Side-chain replacements in a minibinder against a Haladaptatus Tat signal sequence protein

The target was the Tat (twin-arginine translocation) pathway signal sequence protein from Haladaptatus.

Target sequence: MQRRQFLQTLGASVLSTSSLGTVGACKHKHRRHRKQTKQHNTAPHTVIRGDSWGVVDTLLGEKDYAITGEVEWTGRFRADVFVTATFYNRRGHVLSSDGIDSLTLGPNEVGGFQIDYLNDGPERVADYQLTTEVFRV

Starting binder sequence: MPEFIAVRRVRFRLSKSKGLYLKRTIELYRETDPDGTPVVRKRTVVEVIKKGKVIGTYGEDSLKELLEALQ

Predicted structure:
Amino acid sequence: MQRRQFLQTLGASVLSTSSLGTVGACKHKHRRHRKQTKQHNTAPHTVIRGDSWGVVDTLLGEKDYAITGEVEWTGRFRADVFVTATFYNRRGHVLSSDGIDSLTLGPNEVGGFQIDYLNDGPERVADYQLTTEVFRV
Amino acid sequence: MPEFIAVRRVRFRLSKSKGLYLKRTIELYRETDPDGTPVVRKRTVVEVIKKGKVIGTYGEDSLKELLEALQ
Repeated sequence: MQRRQFLQTLGASVLSTSSLGTVGACKHKHRRHRKQTKQHNTAPHTVIRGDSWGVVDTLLGEKDYAITGEVEWTGRFRADVFVTATFYNRRGHVLSSDGIDSLTLGPNEVGGFQIDYLNDGPERVADYQLTTEVFRV
Repeated sequence: MPEFIAVRRVRFRLSKSKGLYLKRTIELYRETDPDGTPVVRKRTVVEVIKKGKVIGTYGEDSLKELLEALQ
């Protein structure tokens, strides 16, 4: 997880200048993995773009596994948007269904999300599906 | 009359080797403003977890302290 994305996840008002390069650039380097799913189960007015499964850097410089992507909220009010992941093995069995990230977005805003795979054995992940939920603020 | 709607727990790893991660617990509930309008509110708590044990707890108004503690 990049430091900029970490700050966005906490909802911090501290807008540090330094990120490890651009957050968008790091996310886009994982585009080659987006073919693991055909369709996500999104709430109305949410659009998921550029999601991919792959290796990310943790804040402390270790390697880990996560889904990264962007979600656009096209609704007319400020909302809390939750992106939930279900992870599957090669046989279609659920490995994890509690992966989630949260963003607060105003109308027509796009936010980056990261959903870490916290279980052992990330190599068993063969596919995932994303679901969105929206709550008006 | 607050009505509980949901709880969501966002976890992200800070260090796998140290067993260190953050858990952000977000509670959503419905309540009524003084003018009778129903609204959704949230309450957020962030916990620093090390090897399965909570070693720090932060509210929304202390996130700056959390960021400093992670330095």

All structures and effects on binding described here were predicted by computation, and none was measured.

The first mutant changed the binder's valine 10 and arginine 13, both in strand 1, to glutamate. What followed for predicted binding was a large impairment. Val10 had rested against the target's Ile100 and Asp101, while Arg13 had formed a salt bridge with target Asp64. The mutant could not be placed reliably, but two new negative charges beside aspartates plausibly caused repulsion.

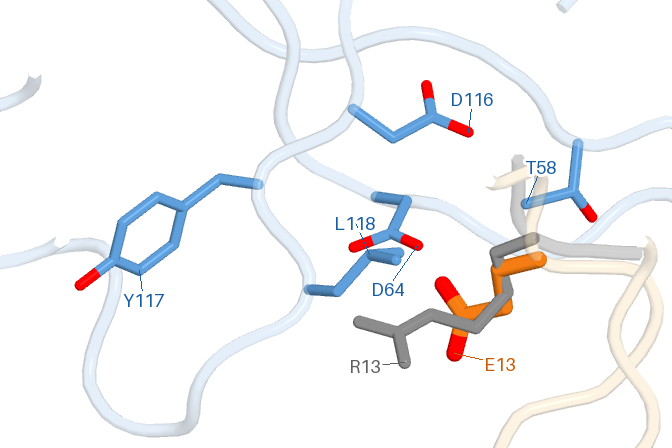
Arginine 13 to glutamate, overlaid on the earlier pose near target Asp64, Asp116 and Leu118, with the old side chain gray, the new one orange and target residues blue. Each close-up shows one of several predicted models, with close polar atoms joined by dashes; the text counts only contacts that most of the models share.

Predicted binding with phenylalanine 12 to valine and lysine 42 to isoleucine worsened. In strand 1, the smaller valine lost the ring's contacts with target Phe6, Thr9 and Leu10. In strand 3, isoleucine still touched target Asp80 but could not reproduce lysine's salt bridge to it or hydrogen bond to target Thr104. The binder also shifted, and either loss could have mattered.

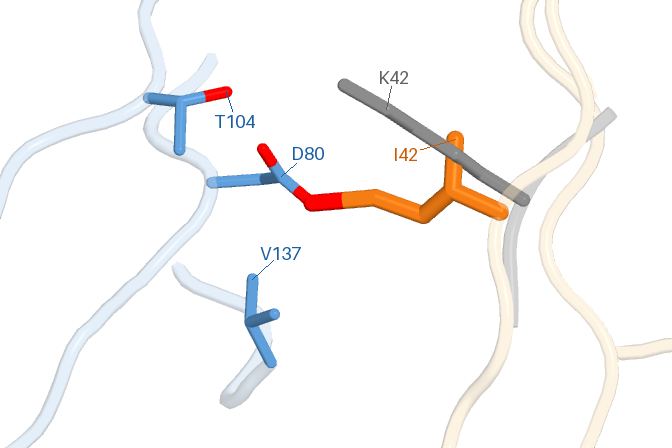
Lysine 42 to isoleucine, near target Asp80 and Thr104.

Changing leucine 14 to isoleucine left predicted binding about the same. This strand 1 residue kept its backbone hydrogen bond to target Thr58 and its contact with Leu59, and now also reached the target's Leu60. One hydrophobic side chain apparently stood in for the other.

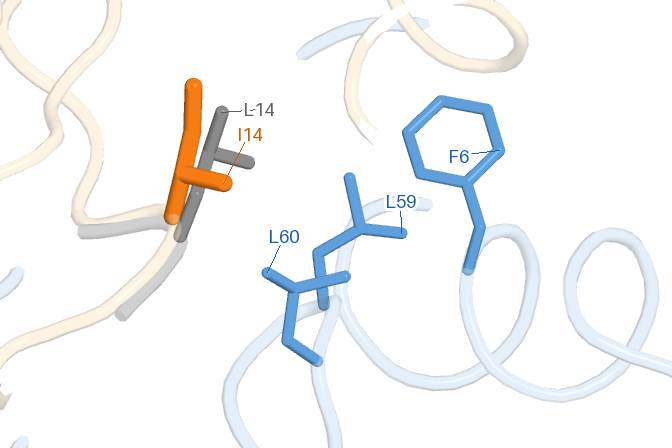
Leucine 14 to isoleucine, near target Phe6, Leu59 and Leu60.

The next mutant combined arginine 24 to glutamine, in strand 2, with leucine 67 to valine, in the helix. There was no net effect on modelled binding. Glutamine gave up a salt bridge to target Asp101 and a hydrogen bond to target Ser102. Where leucine had touched the target's Phe6, Leu7, Leu10 and Val14, valine reached only Leu7. The lost contacts may have contributed little.

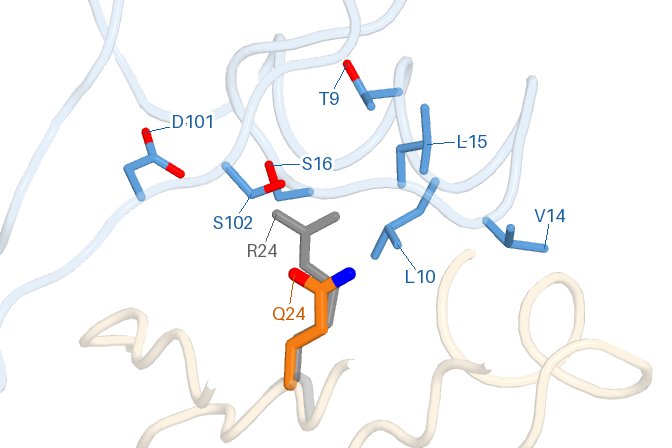
Arginine 24 to glutamine, near target Val14, Asp101 and Ser102.

Predicted binding with valine 40 to threonine improved. From strand 3, valine had only grazed the target's Phe135 and Arg136. Threonine settled against Phe135 and hydrogen-bonded to the backbone of Arg136 through both its own backbone and its side chain. Threonine resembles valine in shape but carries a hydroxyl, which probably suited this exposed stretch of backbone. This mutant became the best design so far.

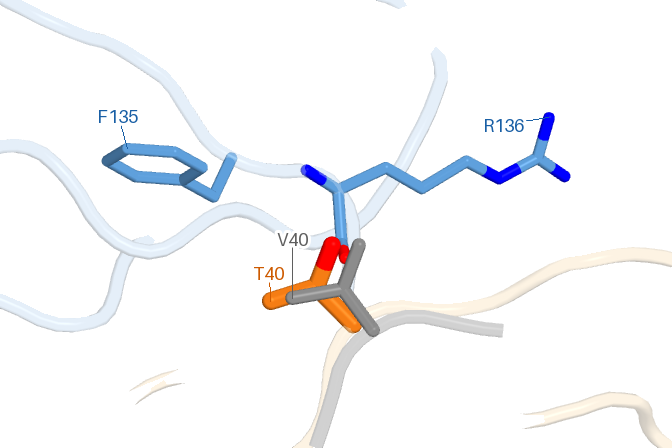
Valine 40 to threonine, near target Phe135 and Arg136.

With Thr40 carried forward, changing arginine 9 to threonine and lysine 64 to arginine weakened predicted binding. Position 9, in strand 1, only brushed target Ile100 before and after, and the new arginine in the helix scarcely reached target Leu15. The binder's Leu63 lost contact with target Leu10, but the contacts offered no clear explanation.

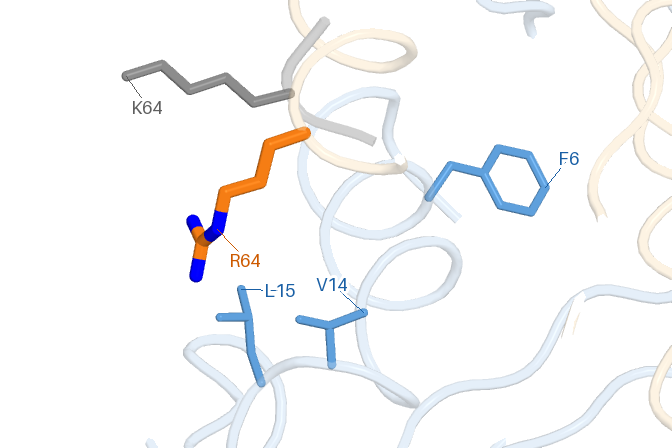
Lysine 64 to arginine, near target Phe6, Val14 and Leu15.

The binder next received serine 15 to leucine, in strand 1, and lysine 16 to arginine, in the adjoining loop. Predicted binding was impaired. Leucine, lacking a hydroxyl, lost serine's hydrogen bond to target Glu62 and lay against that charged residue instead. Arginine gained a salt bridge to target Asp64, but the binder moved and its helix lost contacts with target Leu10. These losses seemed to outweigh the new charge pair.

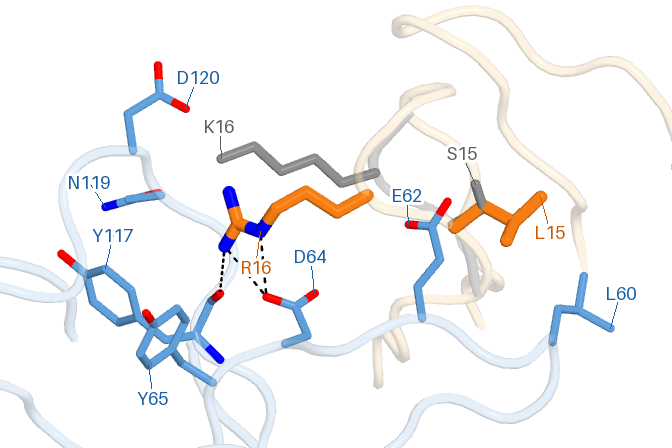
Serine 15 to leucine and lysine 16 to arginine, near target Leu60, Glu62 and Asp64.

Computed binding with serine 17 to lysine held steady. This loop residue kept its backbone hydrogen bond to target Glu62, while its side chain traded a hydrogen bond for simple contact with that glutamate. The serine hydroxyl therefore appeared dispensable here.

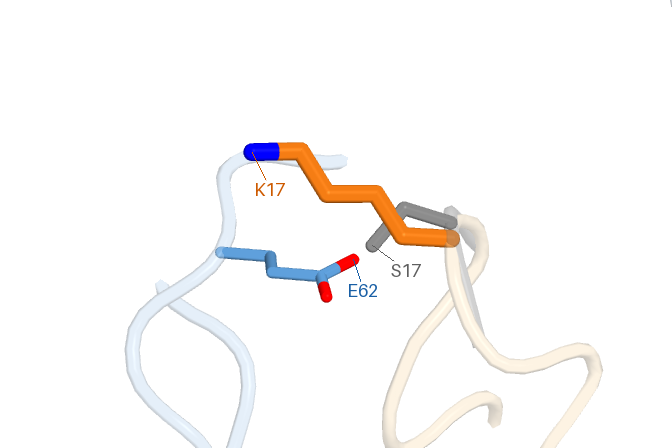
Serine 17 to lysine, near target Glu62.

Changing leucine 63 to valine left predicted binding essentially unchanged. The shorter helix side chain no longer reached target Leu10, and the binder's Leu67 lost touch with it too, suggesting that this hydrophobic contact added little.

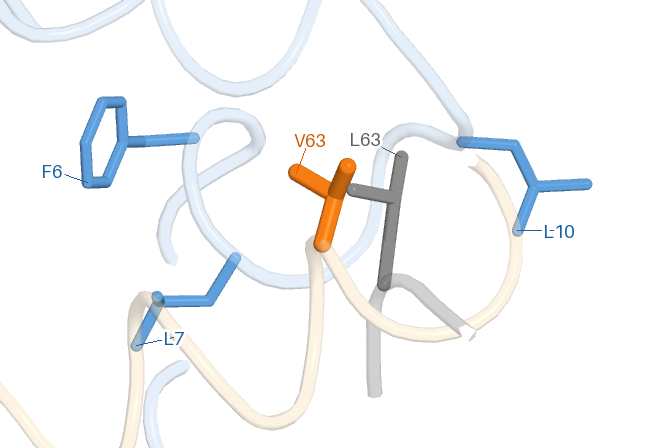
Leucine 63 to valine, near target Phe6, Leu7 and Leu10.

Strand 3 was then altered by threonine 40 to valine and lysine 42 to histidine. The result was weaker predicted binding. Valine kept the backbone pairing with target Arg136 but lost the hydroxyl's hydrogen bond and the contact with target Phe135. Histidine, shorter than lysine and mostly uncharged, hydrogen-bonded to target Asp80 but lost the salt bridge and the bond to target Thr104. Undoing the earlier gain at position 40 may have been enough, so histidine's share remained uncertain.

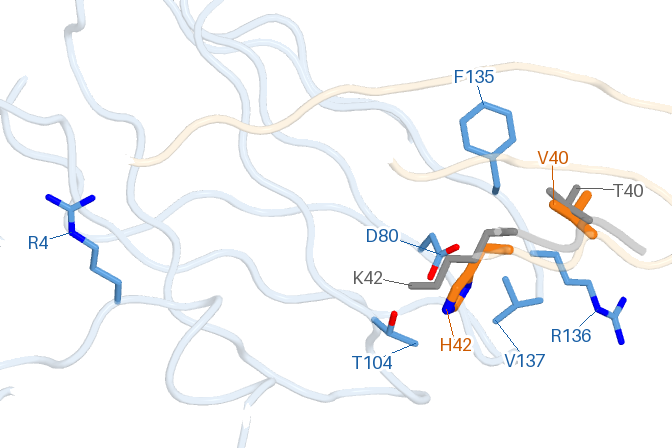
Threonine 40 to valine and lysine 42 to histidine, near target Asp80, Thr104, Phe135 and Arg136.

Predicted binding with valine 10 to isoleucine and leucine 63 to valine improved. Isoleucine, larger by one carbon, kept the contacts with target Ile100 and Asp101 and extended to target Ser102, which also gained a hydrogen bond from the binder's Arg24. Val63 hardly met target Leu10. Since the replacement at 63 had been neutral alone, the gain probably came from a fuller fit at position 10. This became the best design so far, and both replacements were carried forward with Thr40.

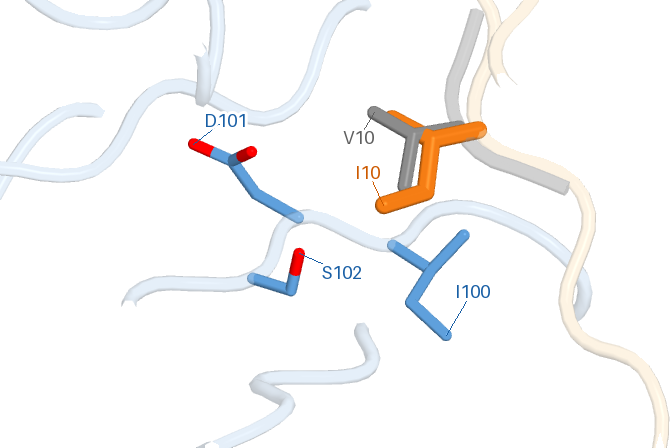
Valine 10 to isoleucine, near target Ile100, Asp101 and Ser102.

Changing phenylalanine 12 to glutamine and serine 17 to lysine left modelled binding about the same. In the best design so far, Phe12 only skimmed target Gln114 and Asp116, so there was probably little to lose. Lysine lay against target Glu62 without serine's hydrogen bonds, and the binder shifted at no evident cost.

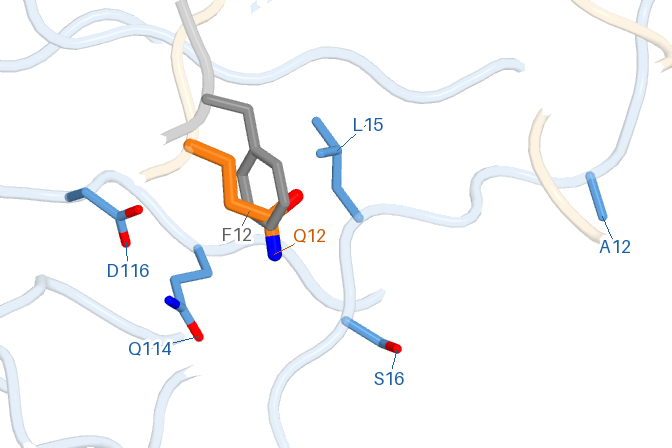
Phenylalanine 12 to glutamine, near target Gln114 and Asp116.

Another mutant paired arginine 11 to phenylalanine, in strand 1, with glutamate 60 to valine, in the helix. No net effect on predicted binding followed. Although the binder moved, phenylalanine leaned on target Leu118 as arginine had, suggesting that this contact needed no charge. The valine made only glancing contact with target Leu10.

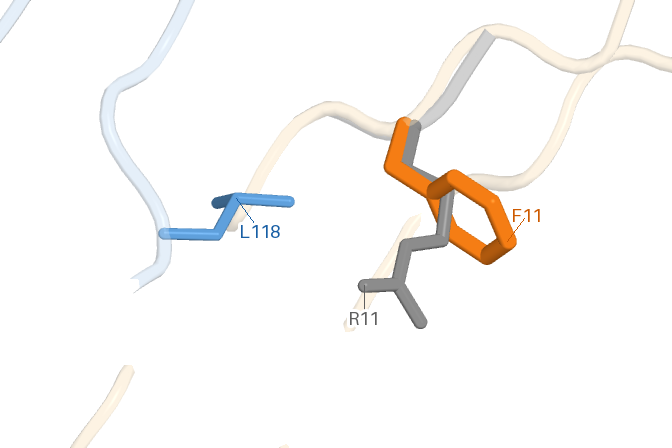
Arginine 11 to phenylalanine, near target Leu118.

Predicted binding with leucine 14 to phenylalanine held. Like isoleucine earlier, phenylalanine preserved the backbone hydrogen bond to target Thr58 and touched both Leu59 and Leu60 of the target. The site seemed to accept extra hydrophobic bulk without rewarding it.

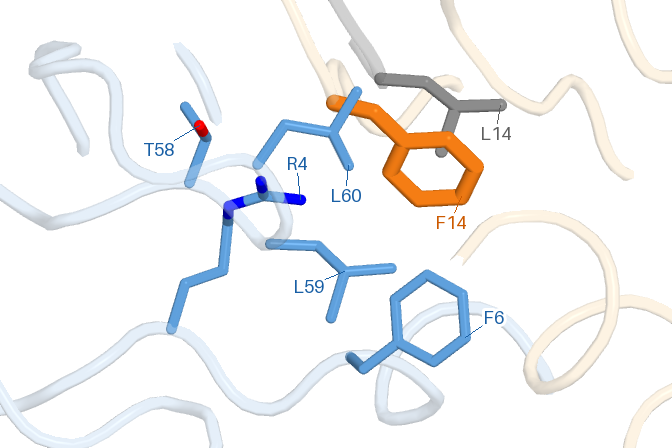
Leucine 14 to phenylalanine, near target Thr58, Leu59 and Leu60.

Changing arginine 8 to phenylalanine and arginine 24 to histidine weakened computed binding. In strand 1, Arg8 had lain against target Phe82 and Ile100 while forming a salt bridge with target Glu133. Phenylalanine touched these residues and target Phe135 as well, but could not pair with the charge. Histidine lost the hydrogen bond to target Ser102, and a shift in the binder separated its Thr40 from Phe135. Because glutamine had been tolerated at 24, suspicion fell more on position 8, though no mutant isolated it.

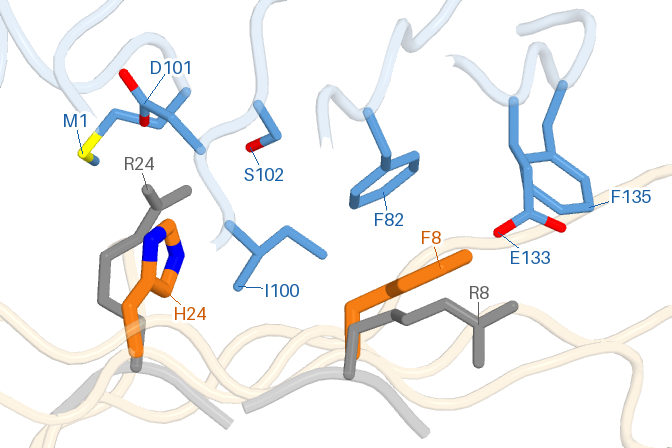
Arginine 8 to phenylalanine and arginine 24 to histidine, near target Phe82, Ile100, Ser102 and Glu133.

The binder was also changed by arginine 13 to valine and, in the loop, lysine 18 to tryptophan. Predicted binding showed no net change. Valine kept the backbone hydrogen bond to target Asp116 but lost the salt bridge to target Asp64 and the bonds to the backbone of target Tyr117 and Leu118. Meanwhile the binder's Lys16 took over the pairing with Asp64, and tryptophan rested on target Leu60, either of which may have compensated.

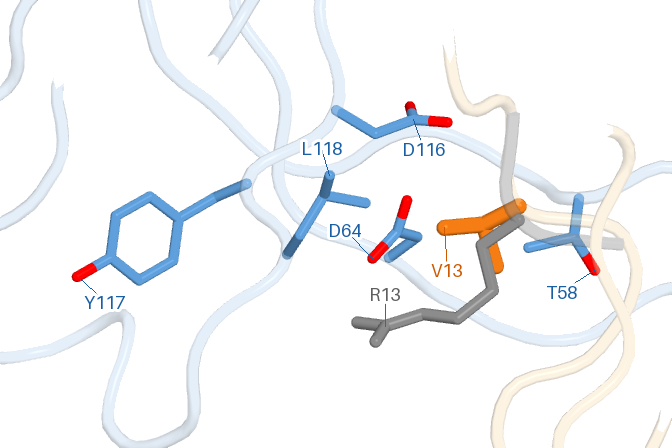
Arginine 13 to valine, near target Asp64, Asp116, Tyr117 and Leu118.

The best design overall carried valine 10 to isoleucine, valine 40 to threonine and leucine 63 to valine. Its predicted binding was far better than that of the starting binder, and its interface was modelled with confidence.

Final binder sequence: MPEFIAVRRIRFRLSKSKGLYLKRTIELYRETDPDGTPVTRKRTVVEVIKKGKVIGTYGEDSVKELLEALQ

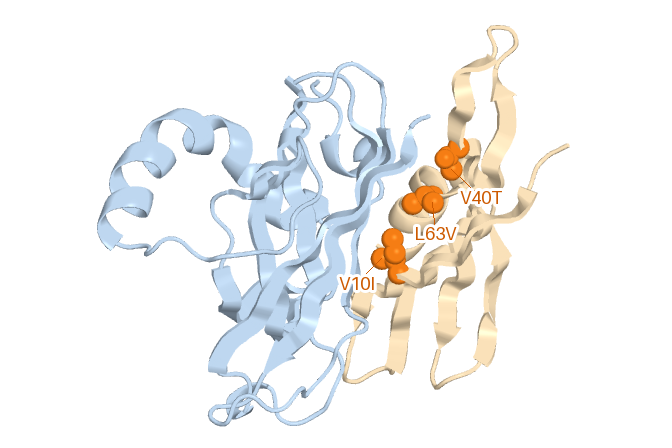
The whole final complex, with the target pale blue, the binder pale orange and the side chains that differ from the start as orange spheres.

Taken together, the predictions favored a binder whose strands matched the target's acidic residues with positive charges: Arg8 for target Glu133, Lys42 for target Asp80, and Arg13 or perhaps Lys16 for target Asp64. They also favored keeping Ser15 as a hydrogen-bond donor to target Glu62. These preferences were inferred from paired replacements. The clearest gains came from small adjustments, with threonine at 40 offering a hydroxyl to the backbone of target Arg136 and, most likely, isoleucine at 10 filling the space beside target Ile100 and Ser102.

Binder position 14 accepted each hydrophobic side chain tried, while Ile26 and Leu28 covered target Phe82 but were never varied. Binder positions 11, 17 and 63 appeared permissive. The predictions argued against placing acidic side chains at 10 and 13 together, and against trading the charged or hydrogen-bonding groups at 8, 15 and 42 for purely hydrophobic contact.